Designing a nanobody against a DUF503 domain-containing protein: sixteen worked problems

The target is a DUF503 domain-containing protein from Calditerrivibrio nitroreducens.

Target sequence: MLIGSLLLKMNIPAARTLKDKRSVINSLKAKLRNKFNVSVAEVGDKDFWQSAEIAIVVVGDESALIDSQLQEVIKFVENTRDAFIVDIQQEIF

Starting nanobody, numbered sequentially from its first residue: EVQLQASGGGLVQAGGSLRLSCAASRSIEGVLSTGWYRQAPGKQRELVASIRKDGSTFYPDSVKGRFAISRDNAENTVYLQMNSLKPEDTAVYYCNTISIGRGSFWGQGTQVTVSS

Folding the sequences together gives this model.
Amino acid sequence: MLIGSLLLKMNIPAARTLKDKRSVINSLKAKLRNKFNVSVAEVGDKDFWQSAEIAIVVVGDESALIDSQLQEVIKFVENTRDAFIVDIQQEIF
Amino acid sequence: EVQLQASGGGLVQAGGSLRLSCAASRSIEGVLSTGWYRQAPGKQRELVASIRKDGSTFYPDSVKGRFAISRDNAENTVYLQMNSLKPEDTAVYYCNTISIGRGSFWGQGTQVTVSS
């Protein structure tokens, strides 16, 4: 059993309130759950209206397949027009 | 190992211009985007310009029309042209590059000070 984890630090430059940020982040989480077989949660910067940390986790039995799936997740998130990746931390263990 | 070098900061009067440079020590494979961020004392770091692999750009309203990001792939360098500078633009400016498979790279900050 292998676990792939992805921690994305995000910037949401058009957000002017926490409600604006939550709308953007909740939409992103729903899209990720709909497109990928992943667990996703906001895990940091919850009090900041232009910043969020999103964790994504997958399980599998081959590191190459997990890595490929995490790369597709990153590409998908980068195509989002209202949230921007600031930092990426990725692990497979 | 890739290093990002941010430069071009300095002291300038309001209404003036500066051009910041973010140079990579070598080309970075799999680049998705490069961005400029700024952080003033007591404030959070905020995005001020981004350029994606396809050339599309983004600017927040606070700098739109005054700042322009551009990329020179032959020099492995991304520029931020800052015009019509205001005291509110005073901050440390940072660049970062997001690369698929390689993660994120941050440069050291360069100080921009705009006097009234």

All structures and binding effects described here are computed predictions; none has been measured.

1. Problem: In the starting design, F58 in CDR2 packs on the target's P13 and F84. What happens if the mutation F58->L replaces the aromatic ring with a smaller, branched side chain?
Solution: The variant is expected to be a weaker binder than the starting design, which remains the current lead. The model does not settle on a placement for L58, so its new contacts cannot be read. Losing the broad aromatic face that rests on P13 and F84 is a plausible reason.

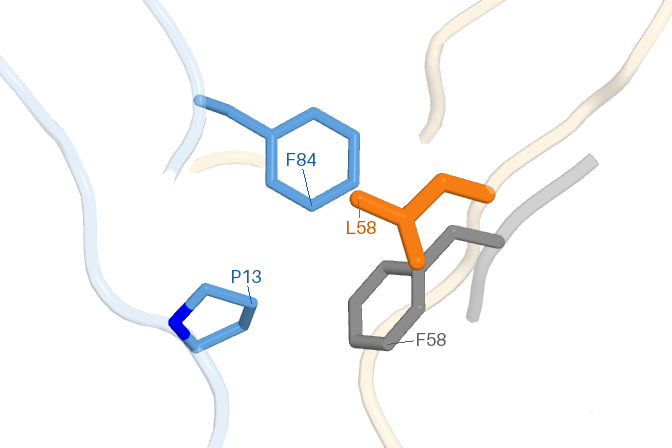
Close-up of F58->L, with the old side chain gray, the new one orange and target residues P13 and F84 blue. Dashes in these pictures mark polar contacts in a single prediction; the discussion ignores those that don't recur across predictions.

2. Problem: R52 in CDR2 forms a salt bridge with the target's E78 and hydrogen-bonds to the backbone of E78 and T80. I98 in CDR3 packs on I85, V86 and I88. What does R52->W + I98->N do?
Solution: This variant underperforms the current lead in silico, and neither mutation is kept. No reliable contacts emerge for W52 or N98. Tryptophan lacks the positive charge that pairs with E78, and asparagine is polar where isoleucine met greasy side chains. Either mismatch could contribute, but the variant cannot separate them.

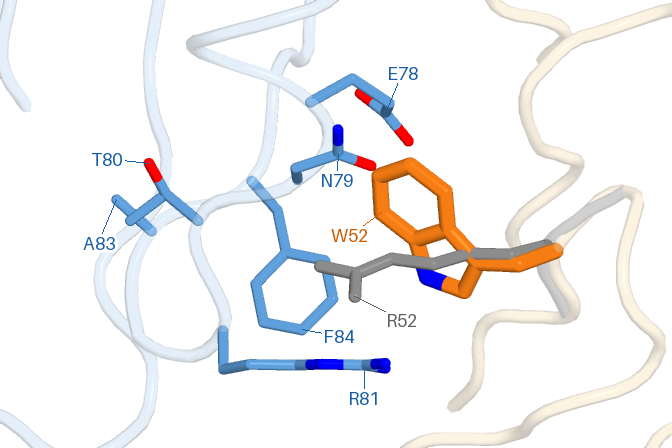
Close-up of R52->W laid onto the earlier design's pose, with target residues E78, N79, T80, R81, A83 and F84.

3. Problem: Consider R52 again, together with I100 in CDR3, which packs on the target's Q71 and K75. How does R52->K + I100->A compare with the starting design?
Solution: It is expected to enhance affinity, and both mutations go into the new current lead. K52 keeps the salt bridge with E78 and a hydrogen bond to that residue's backbone, but not the one to T80. A100 still packs on Q71 and K75. Elsewhere, S104 gains a hydrogen bond to the backbone of I88, and W106 gains one to D87. Lysine preserves the positive charge opposite E78, which probably helps the change to be tolerated; how much each mutation contributes is unknown.

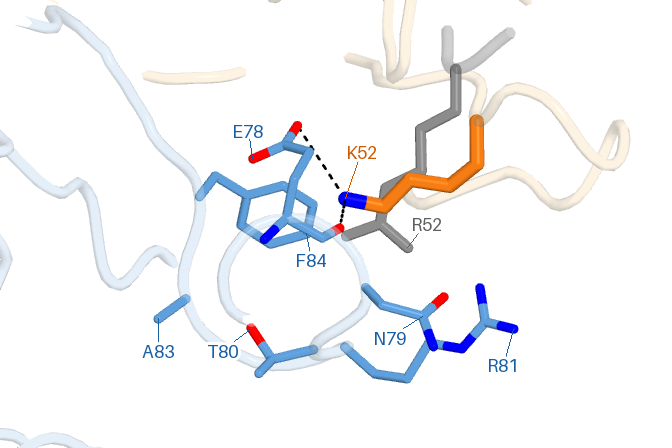
Close-up of R52->K, with target residues E78, N79, T80, R81, A83 and F84.

4. Problem: In the current lead, S99 only grazes the target's I88, while its neighbor A100 packs on Q71 and K75. Can two large aromatics, S99->Y + A100->W, make more of this stretch of CDR3?
Solution: The variant is expected to be a far weaker binder, so the current lead keeps S99 and A100. Neither aromatic finds a dependable position in the model. Two bulky side chains in a row may be too much for a place occupied by small ones, though the pair does not show which matters more.

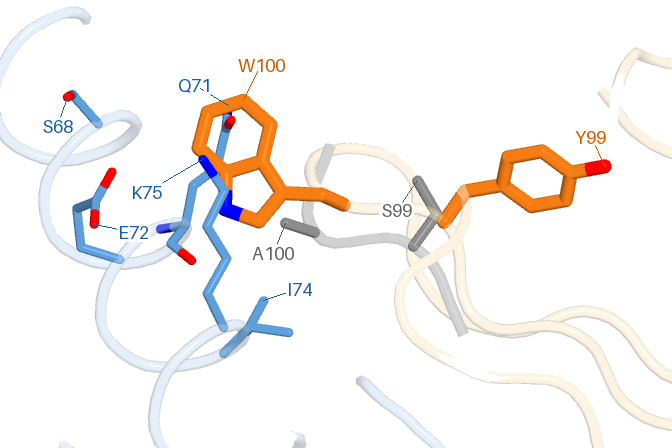
Close-up of A100->W and S99->Y laid onto the earlier design's pose, with target residues S68, Q71, E72, I74 and K75.

5. Problem: S33 in CDR1 hydrogen-bonds to the target's E78 and packs against it. G103 in CDR3 makes only slight contact with I88. What follows from S33->Y + G103->V?
Solution: Predicted affinity falls sharply, and the current lead is unchanged. The prediction gives no trustworthy contacts for Y33 or V103. Tyrosine can still hydrogen-bond, so its much greater size is a likelier difficulty than its polarity, but the blame cannot be divided between the two mutations.

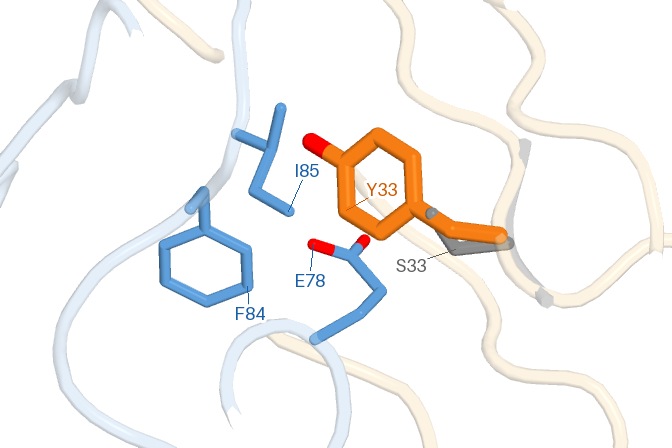
Close-up of S33->Y laid onto the earlier design's pose, with target residues E78, F84 and I85.

6. Problem: Now S33 changes alone. Asparagine is polar and only modestly larger than serine. Does S33->N improve on the existing hydrogen bond and packing at the target's E78?
Solution: It is expected to reduce affinity, so S33 stays. N33 keeps a hydrogen bond to E78 and adds one to the backbone of I85, but its packing on E78 is no longer seen. S104 loses its hydrogen bond to the backbone of I88, and W106 loses its bond to D87. The local gain may simply not repay the losses elsewhere.

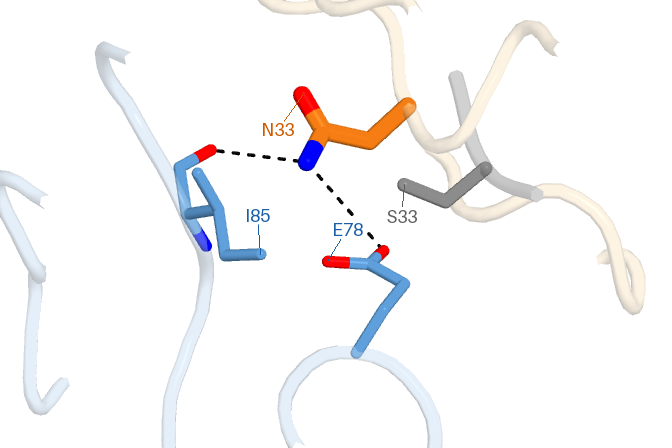
Close-up of S33->N, with target residues E78 and I85.

7. Problem: F58 packs on the target's P13 and F84, and I98 in the current lead packs on E78 and I85. How does F58->Y + I98->W fare, with one aromatic gaining a hydroxyl and an aliphatic side chain becoming a large aromatic?
Solution: The variant underperforms by a wide margin in silico, and both original residues remain in the current lead. Contacts for Y58 and W98 are too uncertain to interpret. Tryptophan's bulk at 98 is one possible cause, but the added hydroxyl at 58 cannot be excluded.

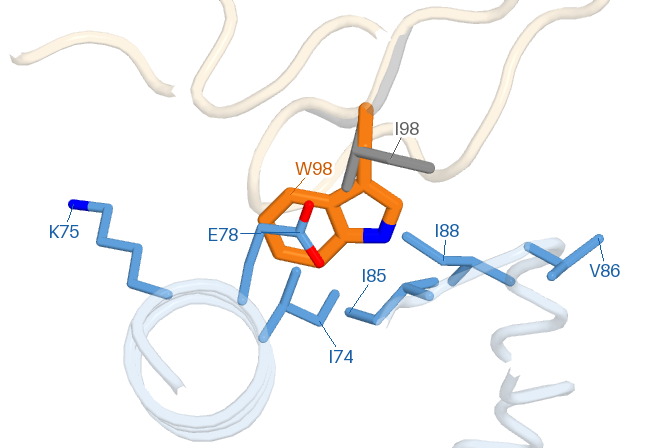
Close-up of I98->W laid onto the earlier design's pose, with target residues I74, K75, E78, I85, V86 and I88.

8. Problem: I98 packs on the target's E78 and I85, and G101 lightly touches Q71. What does the gentler pair I98->L + G101->S do?
Solution: It is expected to be a weaker binder, and the current lead carries on without it. L98 now packs on I85, D87 and I88, while S101 still only brushes Q71. Hydrogen bonds from S33 to E78, from S104 to the backbone of I88 and from W106 to D87 all disappear. Leucine is as greasy as isoleucine but differently branched, so its shape may matter here; the pairing leaves that open.

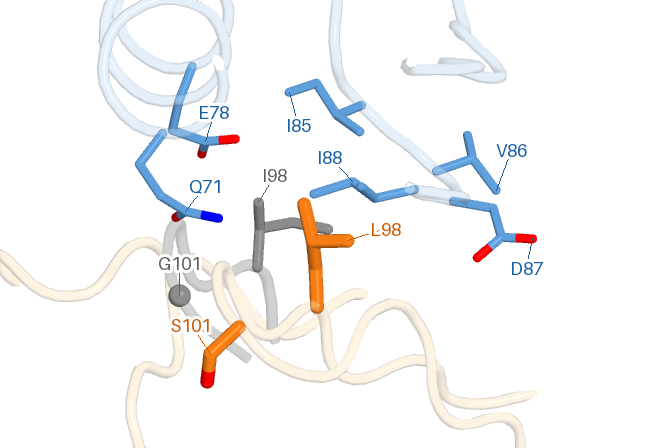
Close-up of I98->L and G101->S, with target residues Q71, E78, I85, V86, D87 and I88.

9. Problem: G103 has no side chain and only skims the target's I88. Can G103->F, which adds a large aromatic ring, turn this into useful packing?
Solution: Affinity is expected to drop, so G103 is retained. F103 makes only marginal contact with I88 and Q90, and the neighboring S104 loses its hydrogen bond to the backbone of I88. The added bulk appears to buy little and may disturb its neighbor.

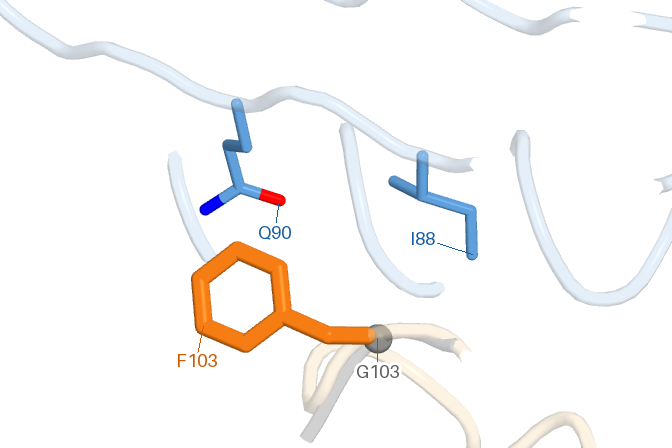
Close-up of G103->F, with target residues I88 and Q90.

10. Problem: I98 packs on the target's E78 and I85. S104 hydrogen-bonds to D87, packs on it, and also bonds to the backbone of I88. What is the effect of I98->L + S104->K?
Solution: The variant is expected to be a much weaker binder, and neither mutation enters the current lead. The modelled positions of L98 and K104 are not reliable. A positive lysine near D87 might look attractive on charge alone, so the available contacts do not explain the size of the drop.

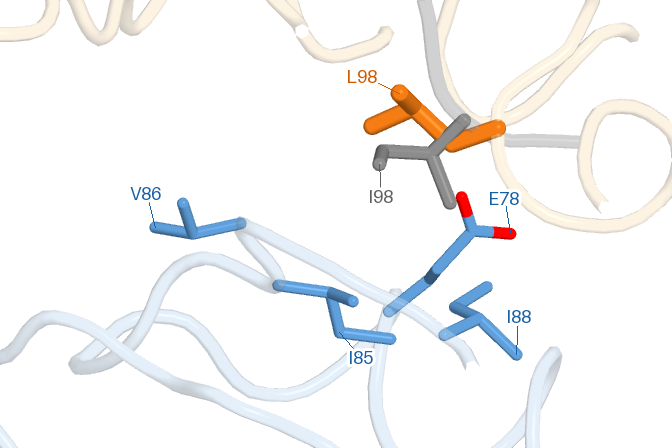
Close-up of I98->L, with target residues E78, I85, V86 and I88.

11. Problem: G101 and G103 make only glancing contact with the target's Q71 and I88, respectively. What happens when both glycines gain side chains through G101->S + G103->F?
Solution: In silico, this variant underperforms the current lead, which keeps both glycines. S101 and F103 touch the same two residues as lightly as before, and W106 loses its hydrogen bond to D87. The new side chains seem to add bulk without adding real contact.

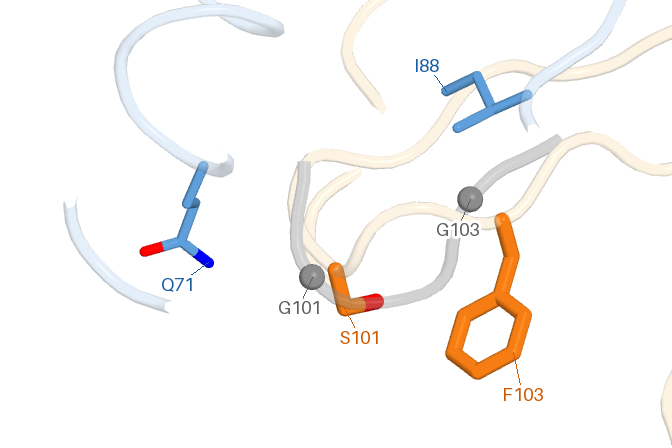
Close-up of G103->F and G101->S, with target residues Q71 and I88.

12. Problem: S33 hydrogen-bonds to and packs on the target's E78, while S99 barely reaches I88. Would the greasier pair S33->F + S99->I serve better?
Solution: A large loss of affinity is predicted, and both serines stay. The model offers no firm contacts for F33 or I99. Phenylalanine's side chain cannot hydrogen-bond to E78 as serine does, which is a likely cost, although I99 may also contribute.

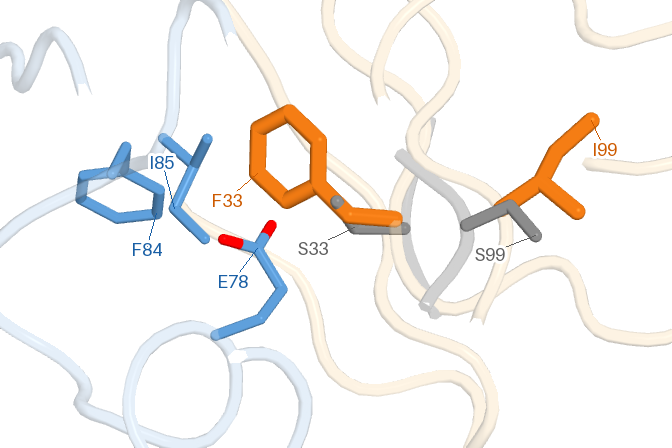
Close-up of S33->F and S99->I laid onto the earlier design's pose, with target residues E78, F84 and I85.

13. Problem: S56 in CDR2 has no steady contact with the target, and G101 only lightly touches Q71. What does S56->E + G101->T bring?
Solution: The variant outperforms the current lead in silico and replaces it, carrying both mutations forward. E56 forms a salt bridge with the target's R81, and T101 packs on Q71. Opposite charges at 56 and 81 offer a plausible reason, but the share owed to T101 is not isolated.

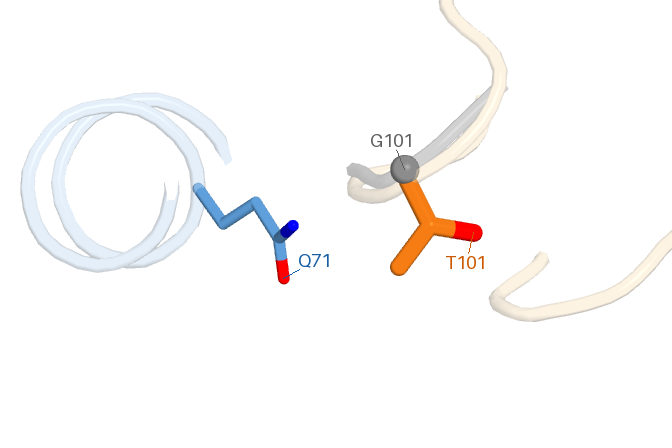
Close-up of G101->T, with target residue Q71.

14. Problem: S50 in CDR2 packs on the target's F84. How does S50->D, which introduces a negative charge, behave in this setting?
Solution: It is expected to enhance affinity, and D50 joins the current lead. D50 still packs on F84 but sits close to E78, which is also negative and should repel it. Meanwhile, the binder's K52 gains a salt bridge with E78. That gain may outweigh the repulsion, though the contacts do not settle the matter.

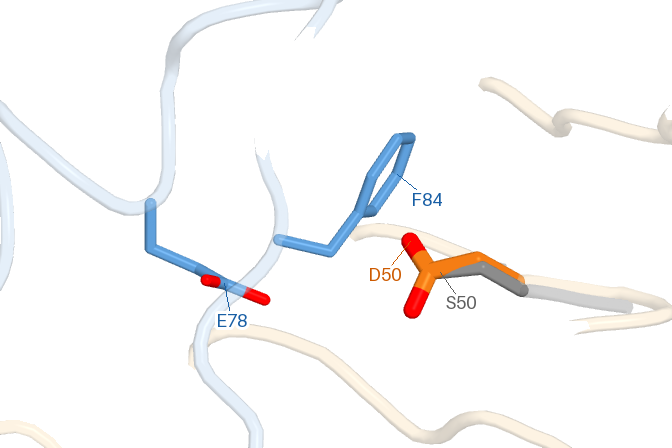
Close-up of S50->D, with target residues E78 and F84.

15. Problem: S104 hydrogen-bonds to the target's D87 and to the backbone of I88, and it packs on D87. Could S104->L do better through greasy packing?
Solution: The variant is expected to be a weaker binder, so S104 stays. L104 does pack on I85, V86 and I88, but its side chain cannot make hydrogen bonds. Y37 also loses its packing on N11, N96 its hydrogen bond to the backbone of V86, and A100 its packing on K75. The new packing probably does not cover these losses.

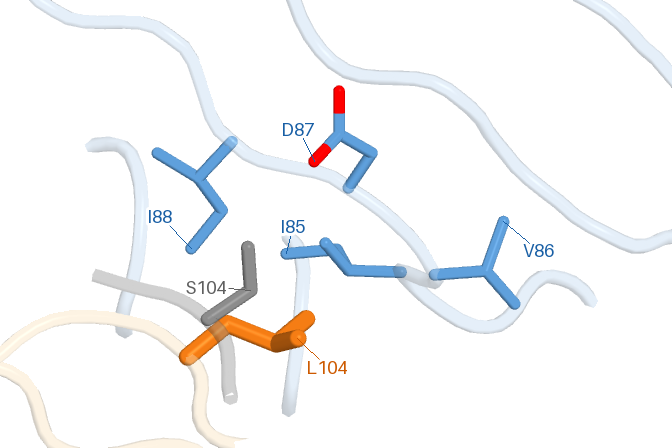
Close-up of S104->L, with target residues I85, V86, D87 and I88.

16. Problem: The current lead now differs at several positions from the one in which S33->N was first examined. With S33 again bonding to and packing on the target's E78, does the same mutation behave differently?
Solution: No: it is again expected to reduce affinity, and S33 remains. N33 keeps both the hydrogen bond and the packing at E78, but I98 no longer packs on that residue. The larger side chain may crowd this area, although the contact changes are too small to be a firm explanation.

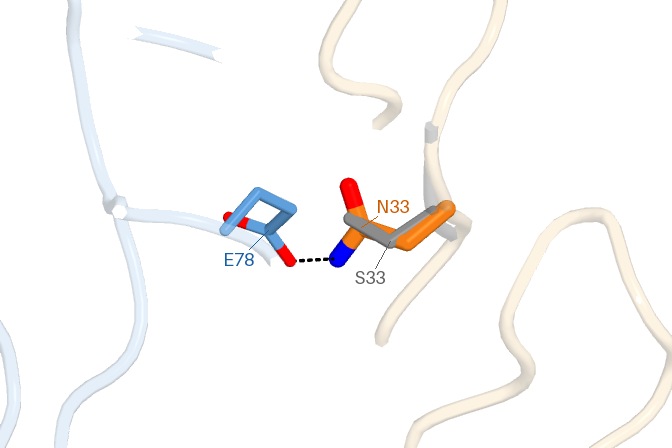
Close-up of S33->N, with target residue E78.

The overall best is the variant from problem 14, which carries R52->K, I100->A, S56->E, G101->T and S50->D. It is expected to be a far stronger binder than the starting design.

Final sequence: EVQLQASGGGLVQAGGSLRLSCAASRSIEGVLSTGWYRQAPGKQRELVADIKKDGETFYPDSVKGRFAISRDNAENTVYLQMNSLKPEDTAVYYCNTISATRGSFWGQGTQVTVSS

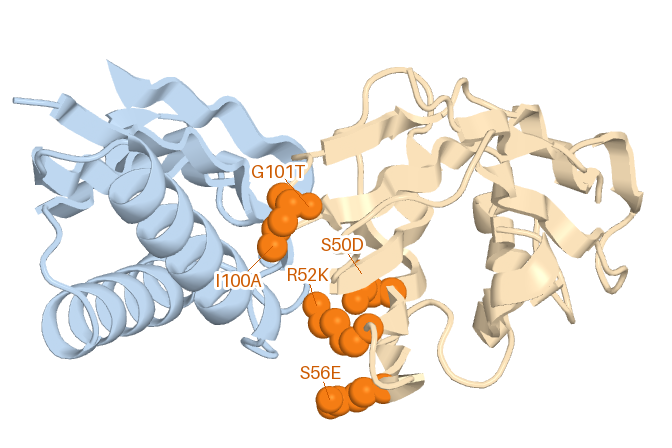
The whole final complex, with the target pale blue, the binder pale orange and the side chains that differ from the start shown as orange spheres.

What this target wants from a binder

The predictions favor a binder that matches charge at the edges of the site and keeps a compact, greasy center. At position 52, a positive side chain suits the target's E78: lysine appears in an improved variant, while tryptophan appears in a weaker one. At 56, a negative side chain can pair with R81, though its benefit was seen only alongside G101->T. Aspartate at 50 is favored on its own, despite lying near E78.

Position 58 favors phenylalanine against P13 and F84; leucine alone is weaker, and tyrosine fails in a pair. Position 98 favors isoleucine, since asparagine, tryptophan and leucine all appear in weaker variants, but always with a partner mutation. Serine at 33 is best kept small and polar beside E78: asparagine loses twice on its own, and the larger aromatics do badly in pairs. Serine at 104 suits D87 and the backbone of I88; leucine alone is weaker, and lysine fails in a pair.

In the rest of CDR3, restraint is favored. Alanine at 100 and threonine at 101 belong to improved variants, each with a partner, whereas phenylalanine at 103 is weaker even alone. The main things to avoid are bulky side chains where small ones already fit, and greasy replacements for residues that hydrogen-bond to the target. A new local contact is not enough if the rest of the interface loses its own.